How does a protein grip a surface that is both oily and negatively charged? The target, a phosphopantetheine attachment site from Roseobacteraceae, presents a largely helical face where phenylalanines and other nonpolar side chains lie among glutamates and aspartates. A binder has to cover the nonpolar surface without leaving those acids cut off from water or a polar partner. All structures and outcomes here are predictions from modeled complexes, not measurements.

Target sequence: MADTAQLAEKILEFLRDEIDDEDVALDAQTALFSDGLIDSFAMAGLIEFLEEETGKTIAQSDVVLENFDSIEKIVAFLSQD

Starting antibody Fv: VH: QVQLVQSGAEVKKPGSSVKVSCKASGGNFLVQVHSWVRQAPGQGLEWMGWIIPLFGTANYAQKFQGRVIITADESSNTAYMELNSLKSEDTAVYYCAKLQYLRDSDGSARYVMVITIWGQGTMVTVSS VL: DIVLTQTPLSLPVSLGDQASISCRSSQSLEDSSRNSYLHWYLQKPGQSPKLLIYKVSQRASGVPDRFSGSGSGTDFTLKISRVEAEDLGVYFCSQLDPSRGSTFGAGTKLELK

Predicted structure:
């Protein structure tokens, strides 16, 4: 619980730096790539950031928008065994 | 740590094409941003374009738009740069390189993507 | 296109000298948070370029503290407090913008007098 909340906060901080627009509403369900808030360059950077932050290796087969298109999806994916 | 190994030197005639390969080992190939940069003898560095294999589309420098094709093959973890309609001024060392996400040294969450890992370079000589 | 202009193009030094290299951008490199995305590379003879400084002033891993970067907006400087033989080579400034790509300065050759 504390680990997931901390991870979500770090992801939000990364996204705020990437989006650079305080007026954009950004919550756990906000579609990131499919709604055009971040581009493919930023998505690749996010995944690399996540591997560094968690120490986990993300398999190529798991790099899909269903796992990475919102904070909620990312945290859920990284929290499974 | 990601390592980039490029194909060997090539000698080409004007008007032909060259395709340079860059095999990546380590890391997650799909999300690696692969960039191509060339350097003519005694000259500076010139960015040509990049690709993210996950999305399959490349972004090109305006100077090379229409002559360069950058692709990625996920099954072999290899990126490619093809330069068409070669001219003598295309004689250069061609580097593949990877962008890396780096943090500020003060420990803040601010990050930047910057070219950090370079292949060994591929000399392409265009002469008649 | 963002043009980076380096001065000088050649910088003859003696070992132990302080060295200073300028990079000027045709457009501001700042984002809304006042971060500037200007980087420095060193290329030694026969080698691939190596990242030296990123984001104006951040030293890459393993880079000694005699290297420092400064500047903002359009004007940037790389300084070497005491030049050592291993510092000789060509220095490039570079900018990288995810939406527009990357450009490099023409380079500054740091060489012995």
């Amino acid at each position: 619980m504390a680990d997931t909340a901390q991870l979500a906060e770090k992801i939000l901080e990364f996204l705020r730096d990437e989006i650079d627009d305080e007026d954009v509403a950004l919550d756990a369900q906000t579609a990131l790539f499919s709604d055009g808030l971040i581009d493919s360059f930023a998505m690749a950077g996010l995944i690399e950031f996540l591997e560094e932050e968690t120490g986990k290796t993300i398999a190529q087969s798991d790099v899909v928008l269903e796992n990475f298109d919102s904070i909620e999806k990312i945290v859920a994916f990284l929290s499974q065994d | 740590q990601v390592q980039l190994v490029q194909s060997g030197a090539e000698v080409k005639k004007p008007g032909s094409s060259v395709k340079v390969s860059c095999k990546a080992s380590g890391g997650n190939f799909l999300v690696q941003v692969h960039s191509w940069v060339r350097q003519a003898p005694g000259q500076g560095l010139e960015w040509m374009g990049w690709i993210i294999p996950l999305f399959g589309t490349a972004n090109y420098a305006q100077k090379f738009q229409g002559r360069v094709i950058i692709t990625a093959d996920e099954s072999s973890n290899t990126a490619y740069m093809e330069l068409n309609s070669l001219k003598s001024e295309d004689t250069a060392v061609y580097y593949c390189a990877k962008l890396q996400y780096l943090r500020d040294s003060d420990g803040s969450a601010r990050y930047v993507m910057v070219i950090t890992i370079w292949g060994q370079g591929t000399m392409v000589t265009v002469s008649s | 296109d963002i043009v980076l202009t380096q001065t000088p193009l050649s910088l003859p030094v003696s070992l132990g000298d302080q060295a200073s290299i300028s990079c000027r951008s045709s457009q501001s490199l700042e984002d809304s948070s006042r971060n500037s995305y200007l980087h420095w590379y060193l290329q030694k003879p026969g080698q691939s370029p190596k990242l030296l400084i990123y984001k104006v002033s951040q030293r890459a891993s393993g880079v000694p503290d005699r290297f420092s970067g400064s500047g903002s907006g359009t004007d940037f400087t790389l300084k070497i407090s005491r030049v050592e033989a291993e510092d000789l080579g060509v220095y490039f400034c570079s900018q990288l913008d995810p939406s527009r790509g990357s450009t490099f300065g023409a380079g500054t050759k740091l060489e012995l007098k």

Numbering is sequential along each chain rather than by an antibody scheme. Binder residues carry VH or VL, and residues without a prefix belong to the target. Each candidate is made from, and compared with, the best design so far, called the parent.

## Candidate 1

Problem: What follows from VH F55Y in CDR-H2 together with VH Y101D in CDR-H3?

Solution: The candidate ranks lower and is dropped. In the parent, VH F55 rests against F33, S40 and M43, while VH Y101 covers F14 and F49 and makes a backbone hydrogen bond to E48. The new complex cannot be modeled reliably. Added polarity beside nonpolar patches is a plausible cause, but neither replacement is isolated.

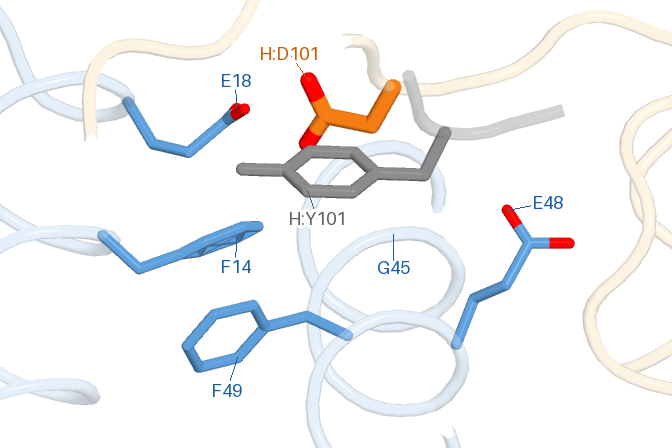
VH Y101D is shown with the old side chain in gray, the new one in orange and target residues, including F14, E48 and F49, in blue. Each close-up shows one of several predicted models, with close polar atoms joined by dashes; a bond that most other predictions lack is treated as absent in the text.

## Candidate 2

Problem: How does VH L30S, in CDR-H1, fare?

Solution: It is predicted to be tolerated, and the parent stays. Serine keeps leucine's contact with Q60 and adds a hydrogen bond to it, as does VH E74. Such bonds may do little more than replace bonds to water.

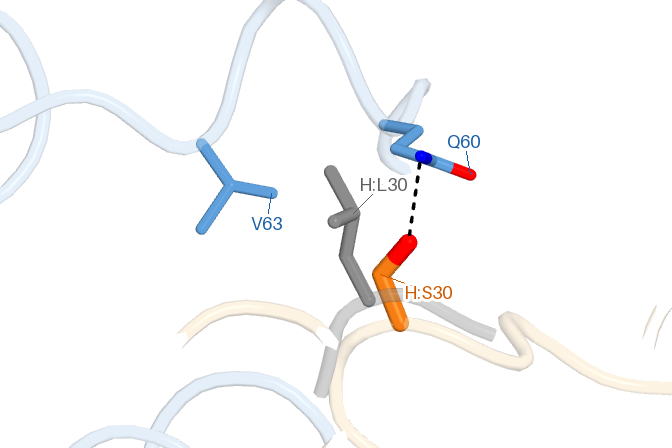
VH L30S is shown with target Q60 and V63.

## Candidate 3

Problem: What does one extra carbon do in the CDR-H1 replacement VH V31L?

Solution: It is predicted to weaken binding greatly and is discarded. Valine fits against A44 and I47, whereas the leucine variant finds no dependable placement. The longer side chain may be hard to accommodate with the rest of this interface unchanged.

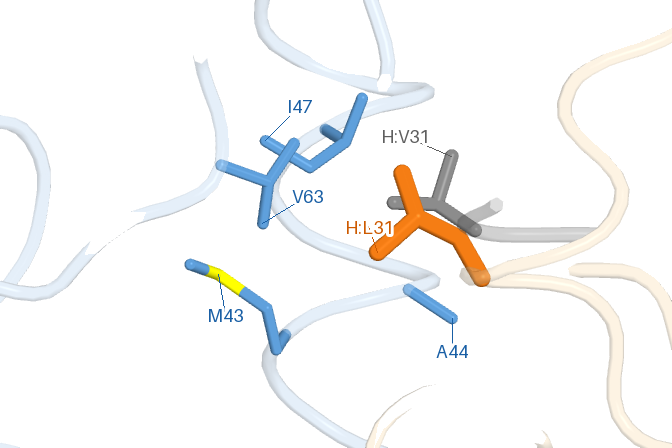
VH V31L appears with target M43, A44, I47 and V63.

## Candidate 4

Problem: What happens when VH F29W in CDR-H1 accompanies VH K98E in CDR-H3?

Solution: The pair scores below the parent and is set aside. VH F29 only grazes Q60, while VH K98 forms a salt bridge with E48. Charge reversal could turn that attraction into repulsion, though the new geometry is uncertain and the bulky tryptophan may also contribute.

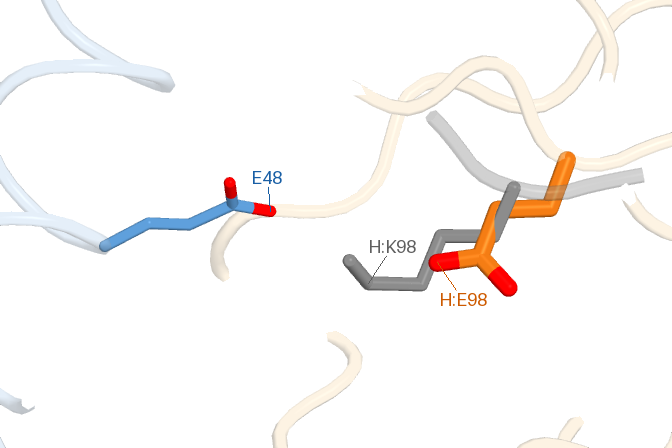
VH K98E is drawn with target E48.

## Candidate 5

Problem: How does the design respond to VL S33L in CDR-L1?

Solution: Its rank is essentially unchanged, so the parent stands. Serine and leucine both merely brush D20, which suggests that this position is too peripheral for the difference to matter.

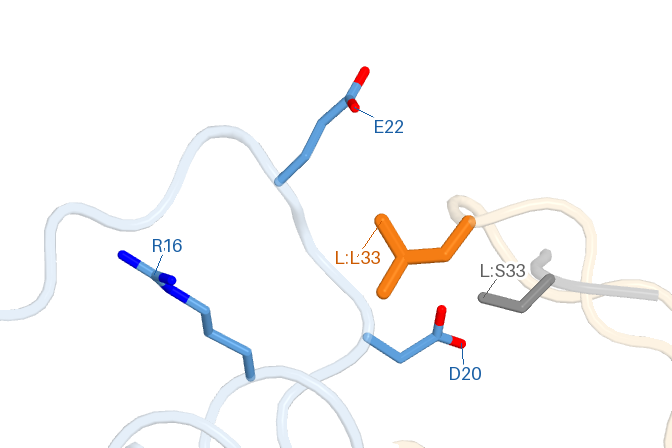
VL S33L is shown with target R16, D20 and E22.

## Candidate 6

Problem: What comes of adding a hydroxyl to CDR-H3 through VH A109S?

Solution: The candidate scores level with the parent and is not kept. Alanine hardly reaches E13, while serine lies against it and forms a hydrogen bond. Elsewhere VH L54 gains contact with Q60, but VH F55 leaves F33 and VL S32 loses its backbone hydrogen bond to D20. The gains and losses may cancel.

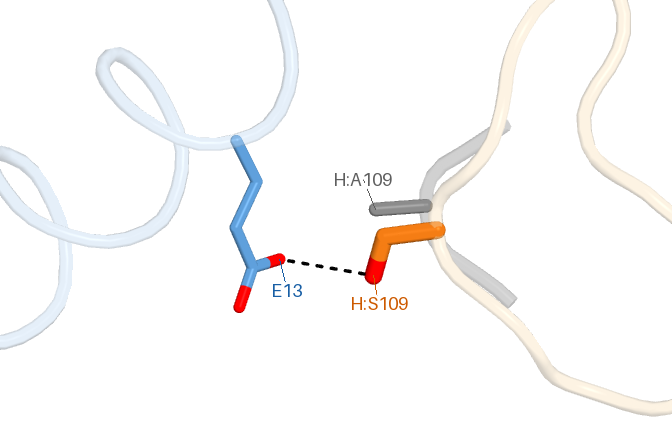
VH A109S appears with target E13.

## Candidate 7

Problem: Where does VL S32Y, in CDR-L1, leave the design?

Solution: It ranks about where it did, and serine stays. Tyrosine preserves the backbone hydrogen bond to D20 but exchanges the side-chain hydrogen bond for packing. VL D31 now touches D20 and VH L54 touches Q60, while VH F55 loses F33. The trade appears roughly even.

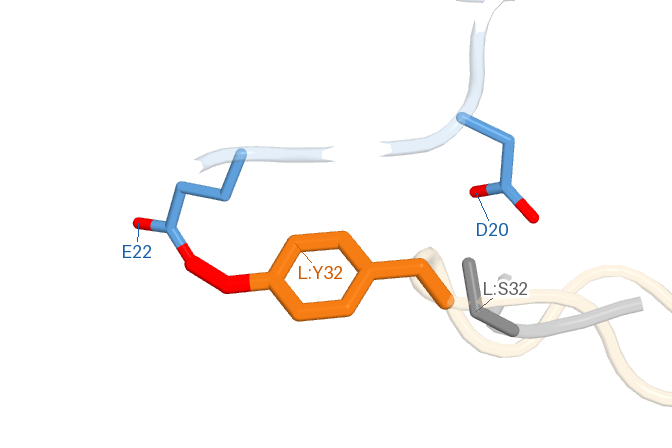
VL S32Y is drawn with target D20 and E22.

## Candidate 8

Problem: What if VH V31L returns, this time with VH Y101L?

Solution: The combination is predicted to be tolerated, with no gain to carry forward. VH L31 meets I47 and V63, where valine meets A44 and I47. VH L101 keeps tyrosine's contacts with F14 and F49 and the backbone hydrogen bond to E48, and also packs against E48.

Since VH V31L alone ranks far lower on the same parent, VH Y101L appears to compensate for it. The cost of a replacement can depend on another loop.

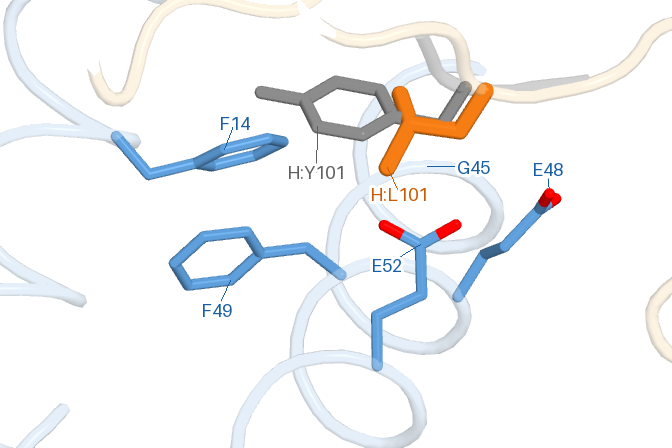
VH Y101L is shown with target residues including F14, E48 and F49.

## Candidate 9

Problem: What is the effect of exchanging two aromatic rings for branched chains, in VH F29I and VH F55L?

Solution: The pair is computed to be unfavorable, and both rings stay. VH F29 scarcely reaches Q60, whereas VH F55 covers F33, S40 and M43. Leucine may cover that patch less well, or isoleucine may disturb CDR-H1. No trustworthy complex emerges to distinguish these possibilities.

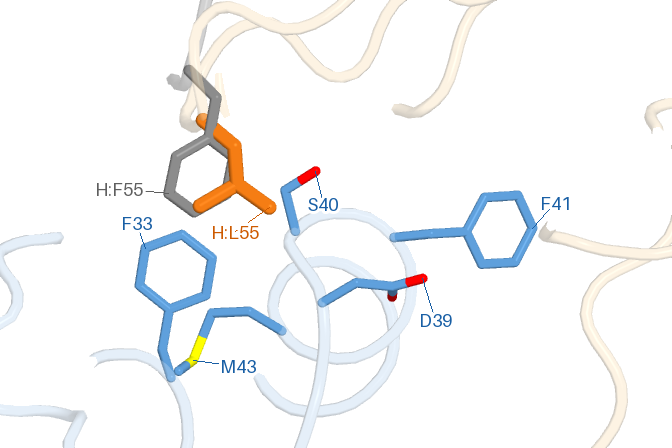
VH F55L is laid onto the parent's pose, with target residues including F33, S40 and M43.

## Candidate 10

Problem: How does a shorter amide, VH Q100N in CDR-H3, compare?

Solution: It scores much like the parent, which is retained. Both amides only skim E48, and a new contact between VH N28 and E51 brings no evident benefit.

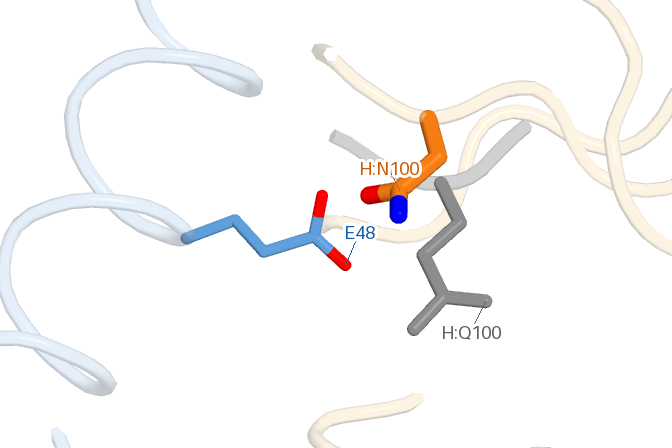
VH Q100N appears with target E48.

## Candidate 11

Problem: What results from pairing VH I52V in CDR-H2 with VH Y101L?

Solution: The candidate ranks higher and becomes the parent, carrying both replacements forward. VH I52 touches S40, F41 and A44, while the smaller valine keeps only S40 in this model. VH L101 again adds packing against E48 while preserving the backbone hydrogen bond and the contacts with F14 and F49. Together with candidate 8, this suggests that leucine suits the patch, although valine's share cannot be separated.

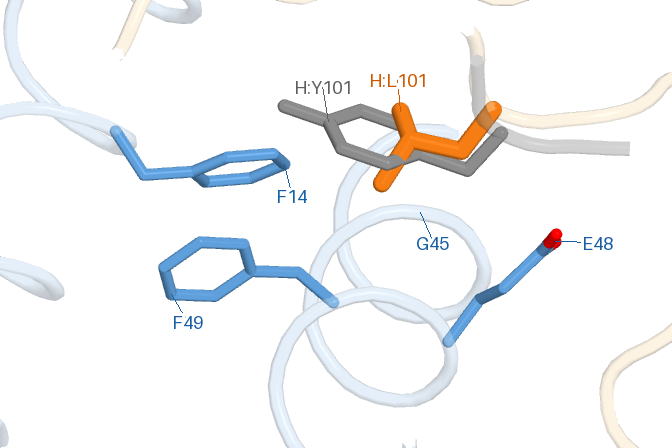
VH Y101L is drawn with target F14, G45, E48 and F49.

## Candidate 12

Problem: How do VH N28S in CDR-H1 and VH Y111F in CDR-H3 fare together?

Solution: They are predicted to be damaging and are not adopted. VH N28 donates a hydrogen bond to the backbone of I58, whereas serine makes only glancing contact with E51, I58 and Q60. VH F111 still covers F14 and F49, as tyrosine does. The lost backbone bond is a likely cost, but the missing tyrosine hydroxyl could matter too.

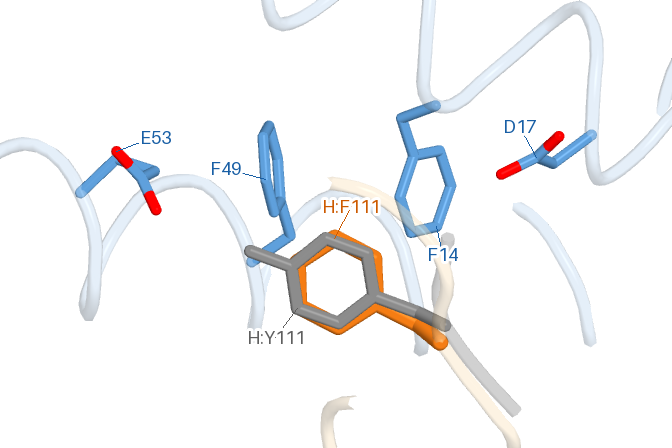
VH Y111F is shown with target F14, D17, F49 and E53.

## Candidate 13

Problem: What does VH R103I do in CDR-H3?

Solution: It is predicted to weaken binding, so arginine remains. Arginine forms a salt bridge with E53, while isoleucine makes no lasting contact with the target. This acidic edge seems to reward a side chain with reach and positive charge.

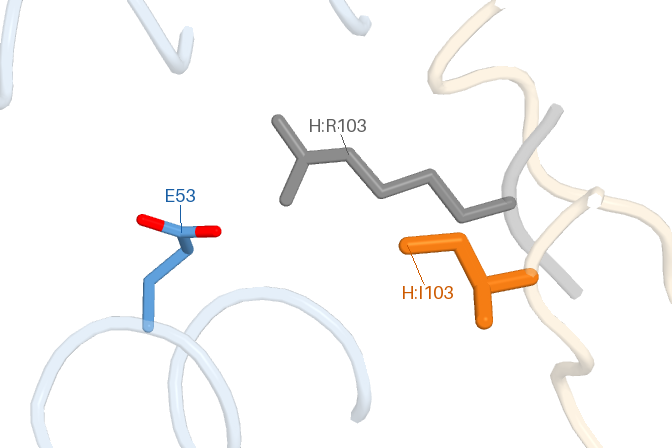
VH R103I appears with target E53.

## Candidate 14

Problem: What changes with VH Q32R in CDR-H1?

Solution: The candidate scores far above the parent and takes its place. Glutamine has no stable target partner, but arginine lies along E48 and forms a salt bridge with E51. VH L30 also gains a backbone hydrogen bond to Q60, and VL D31 no longer sits near the like charge of D17.

These changes apparently outweigh the loss of the VH K98 salt bridge to E48 and of the VH V31 contact with A44. Arginine probably suits the spot because its long side chain brings positive charge to neighboring glutamates.

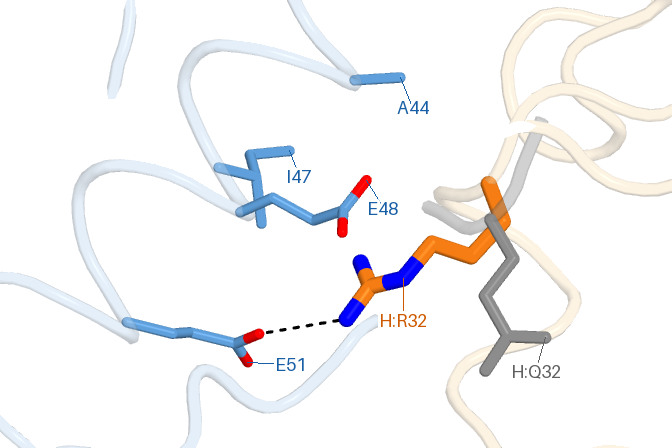
VH Q32R is drawn with target A44, I47, E48 and E51.

## Candidate 15

Problem: What about another arginine, VH Y111R, together with VH V33S in CDR-H1?

Solution: The pair is computed to be strongly unfavorable and is rejected. VH Y111 covers F14 and F49 and, in this parent, forms a hydrogen bond with E53. Arginine keeps only F14 of these and gains a salt bridge to D17. VH S33 gives up valine's contact with F41 and just brushes A44 and E48.

The binder also shifts: VH P53 meets A44 and VH L54 meets F33 and M43, but VH L30 loses Q60 and VH V31 loses I47. A new salt bridge seems unable to repay so much disrupted packing.

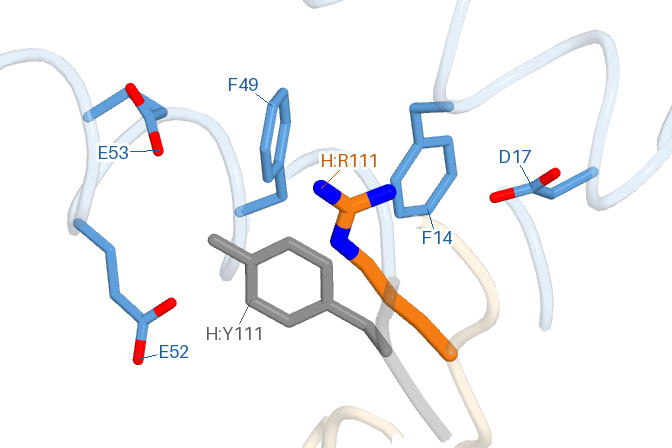
VH Y111R is shown with target residues including F14, D17, F49 and E53.

## Candidate 16

Problem: How does VH V52L fare alongside VL P98Y in CDR-L3?

Solution: The candidate ranks far lower, leaving the parent in place. VH V52 now sits against S40 and A44, and VL P98 against F41. The variant yields no reliable arrangement. Larger side chains may crowd the region around F41, and removing proline may reshape its loop.

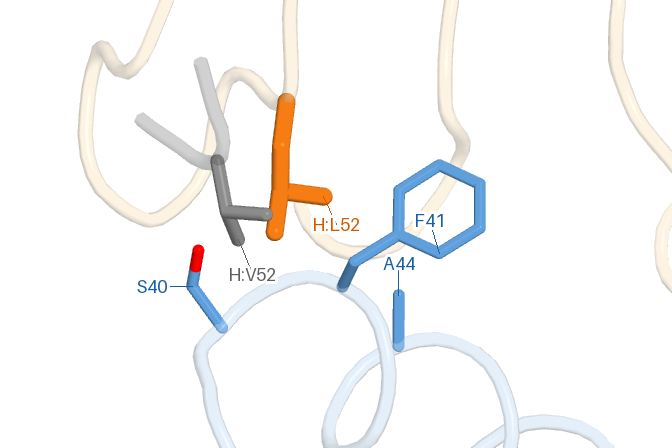
VH V52L appears with target S40, F41 and A44.

## Candidate 17

Problem: What if VH V52L is paired with VH L101V instead?

Solution: Binding is predicted to weaken sharply, and neither replacement is kept. In the parent, VH V52 meets S40 and A44, while VH L101 spans F14, G45, E48 and F49. The variant's contacts remain uncertain. Valine may be too short for that span, but VH V52L is shared with candidate 16 and is also suspect.

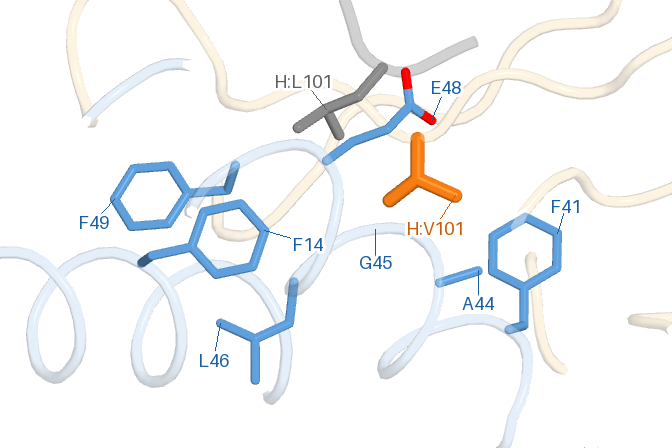
VH L101V is laid onto the parent's pose, with target residues including F14, G45, E48 and F49.

## Candidate 18

Problem: What happens when VH L30S returns with VL A60F in CDR-L2?

Solution: The pair is predicted to be advantageous, and both replacements are kept. VH S30 still touches Q60 but lacks the backbone hydrogen bond seen with leucine. Neither VL A60 nor VL F60 holds a persistent target contact. The contacts do not explain the gain, and the neutral result for VH L30S on an earlier parent cannot settle the credit.

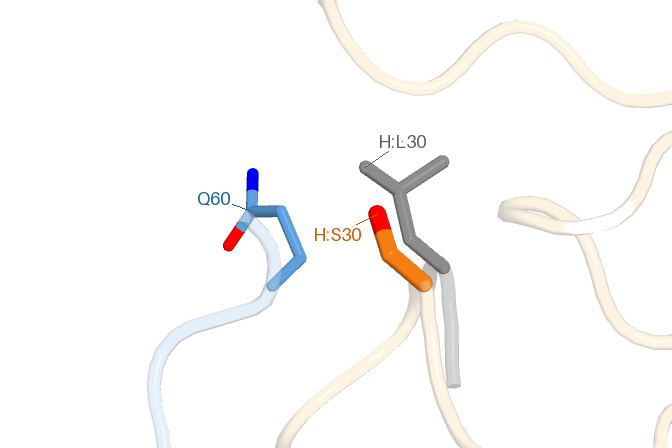
VH L30S is drawn with target Q60.

## What this target wants

Candidate 18 is the best design overall and ranks far higher than the start, with a confidently modeled interface. It carries VH L30S, VH Q32R, VH I52V, VH Y101L and VL A60F.

Final sequence: VH: QVQLVQSGAEVKKPGSSVKVSCKASGGNFSVRVHSWVRQAPGQGLEWMGWIVPLFGTANYAQKFQGRVIITADESSNTAYMELNSLKSEDTAVYYCAKLQLLRDSDGSARYVMVITIWGQGTMVTVSS VL: DIVLTQTPLSLPVSLGDQASISCRSSQSLEDSSRNSYLHWYLQKPGQSPKLLIYKVSQRFSGVPDRFSGSGSGTDFTLKISRVEAEDLGVYFCSQLDPSRGSTFGAGTKLELK

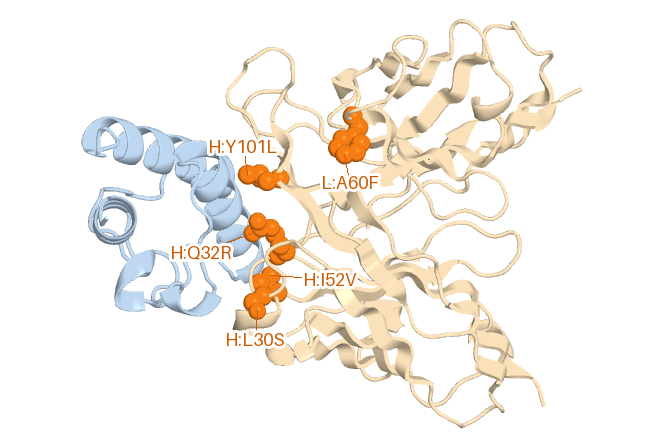
The final complex is shown with the target in pale blue, the binder in pale orange and the side chains that differ from the start as orange spheres.

The predictions favor a closely fitted nonpolar center. VH V33, VH W50, VH L99, VH M113 and VL P98 surround target F41. Leucine at VH 101 and tyrosine at VH 111 cover F14 and F49, while phenylalanine at VH 55 covers F33, S40 and M43. Compact valines suit VH 31, beside I47, and VH 52, beside S40 and A44.

Around that center, they favor long, positive side chains that reach acids without displacing packing. The clearest case is VH R32, which bridges to E48 and E51 in the final model, where VH R110 also pairs with D17. Arginine is preferred to isoleucine at VH 103, although its bridge to E53 is not among the final contacts. Small polar residues supply hydrogen bonds at the edges, VH N28 to E51 and the I58 backbone, and VL S32 to D20, but extra peripheral hydrogen bonds bring no automatic gain.

The predictions disfavor leucine at VH 31 without a compensating change. On the less certain evidence of paired replacements, they also discourage acids at VH 98 and VH 101, extra bulk around F41, and trading nonpolar coverage for polar or charged groups.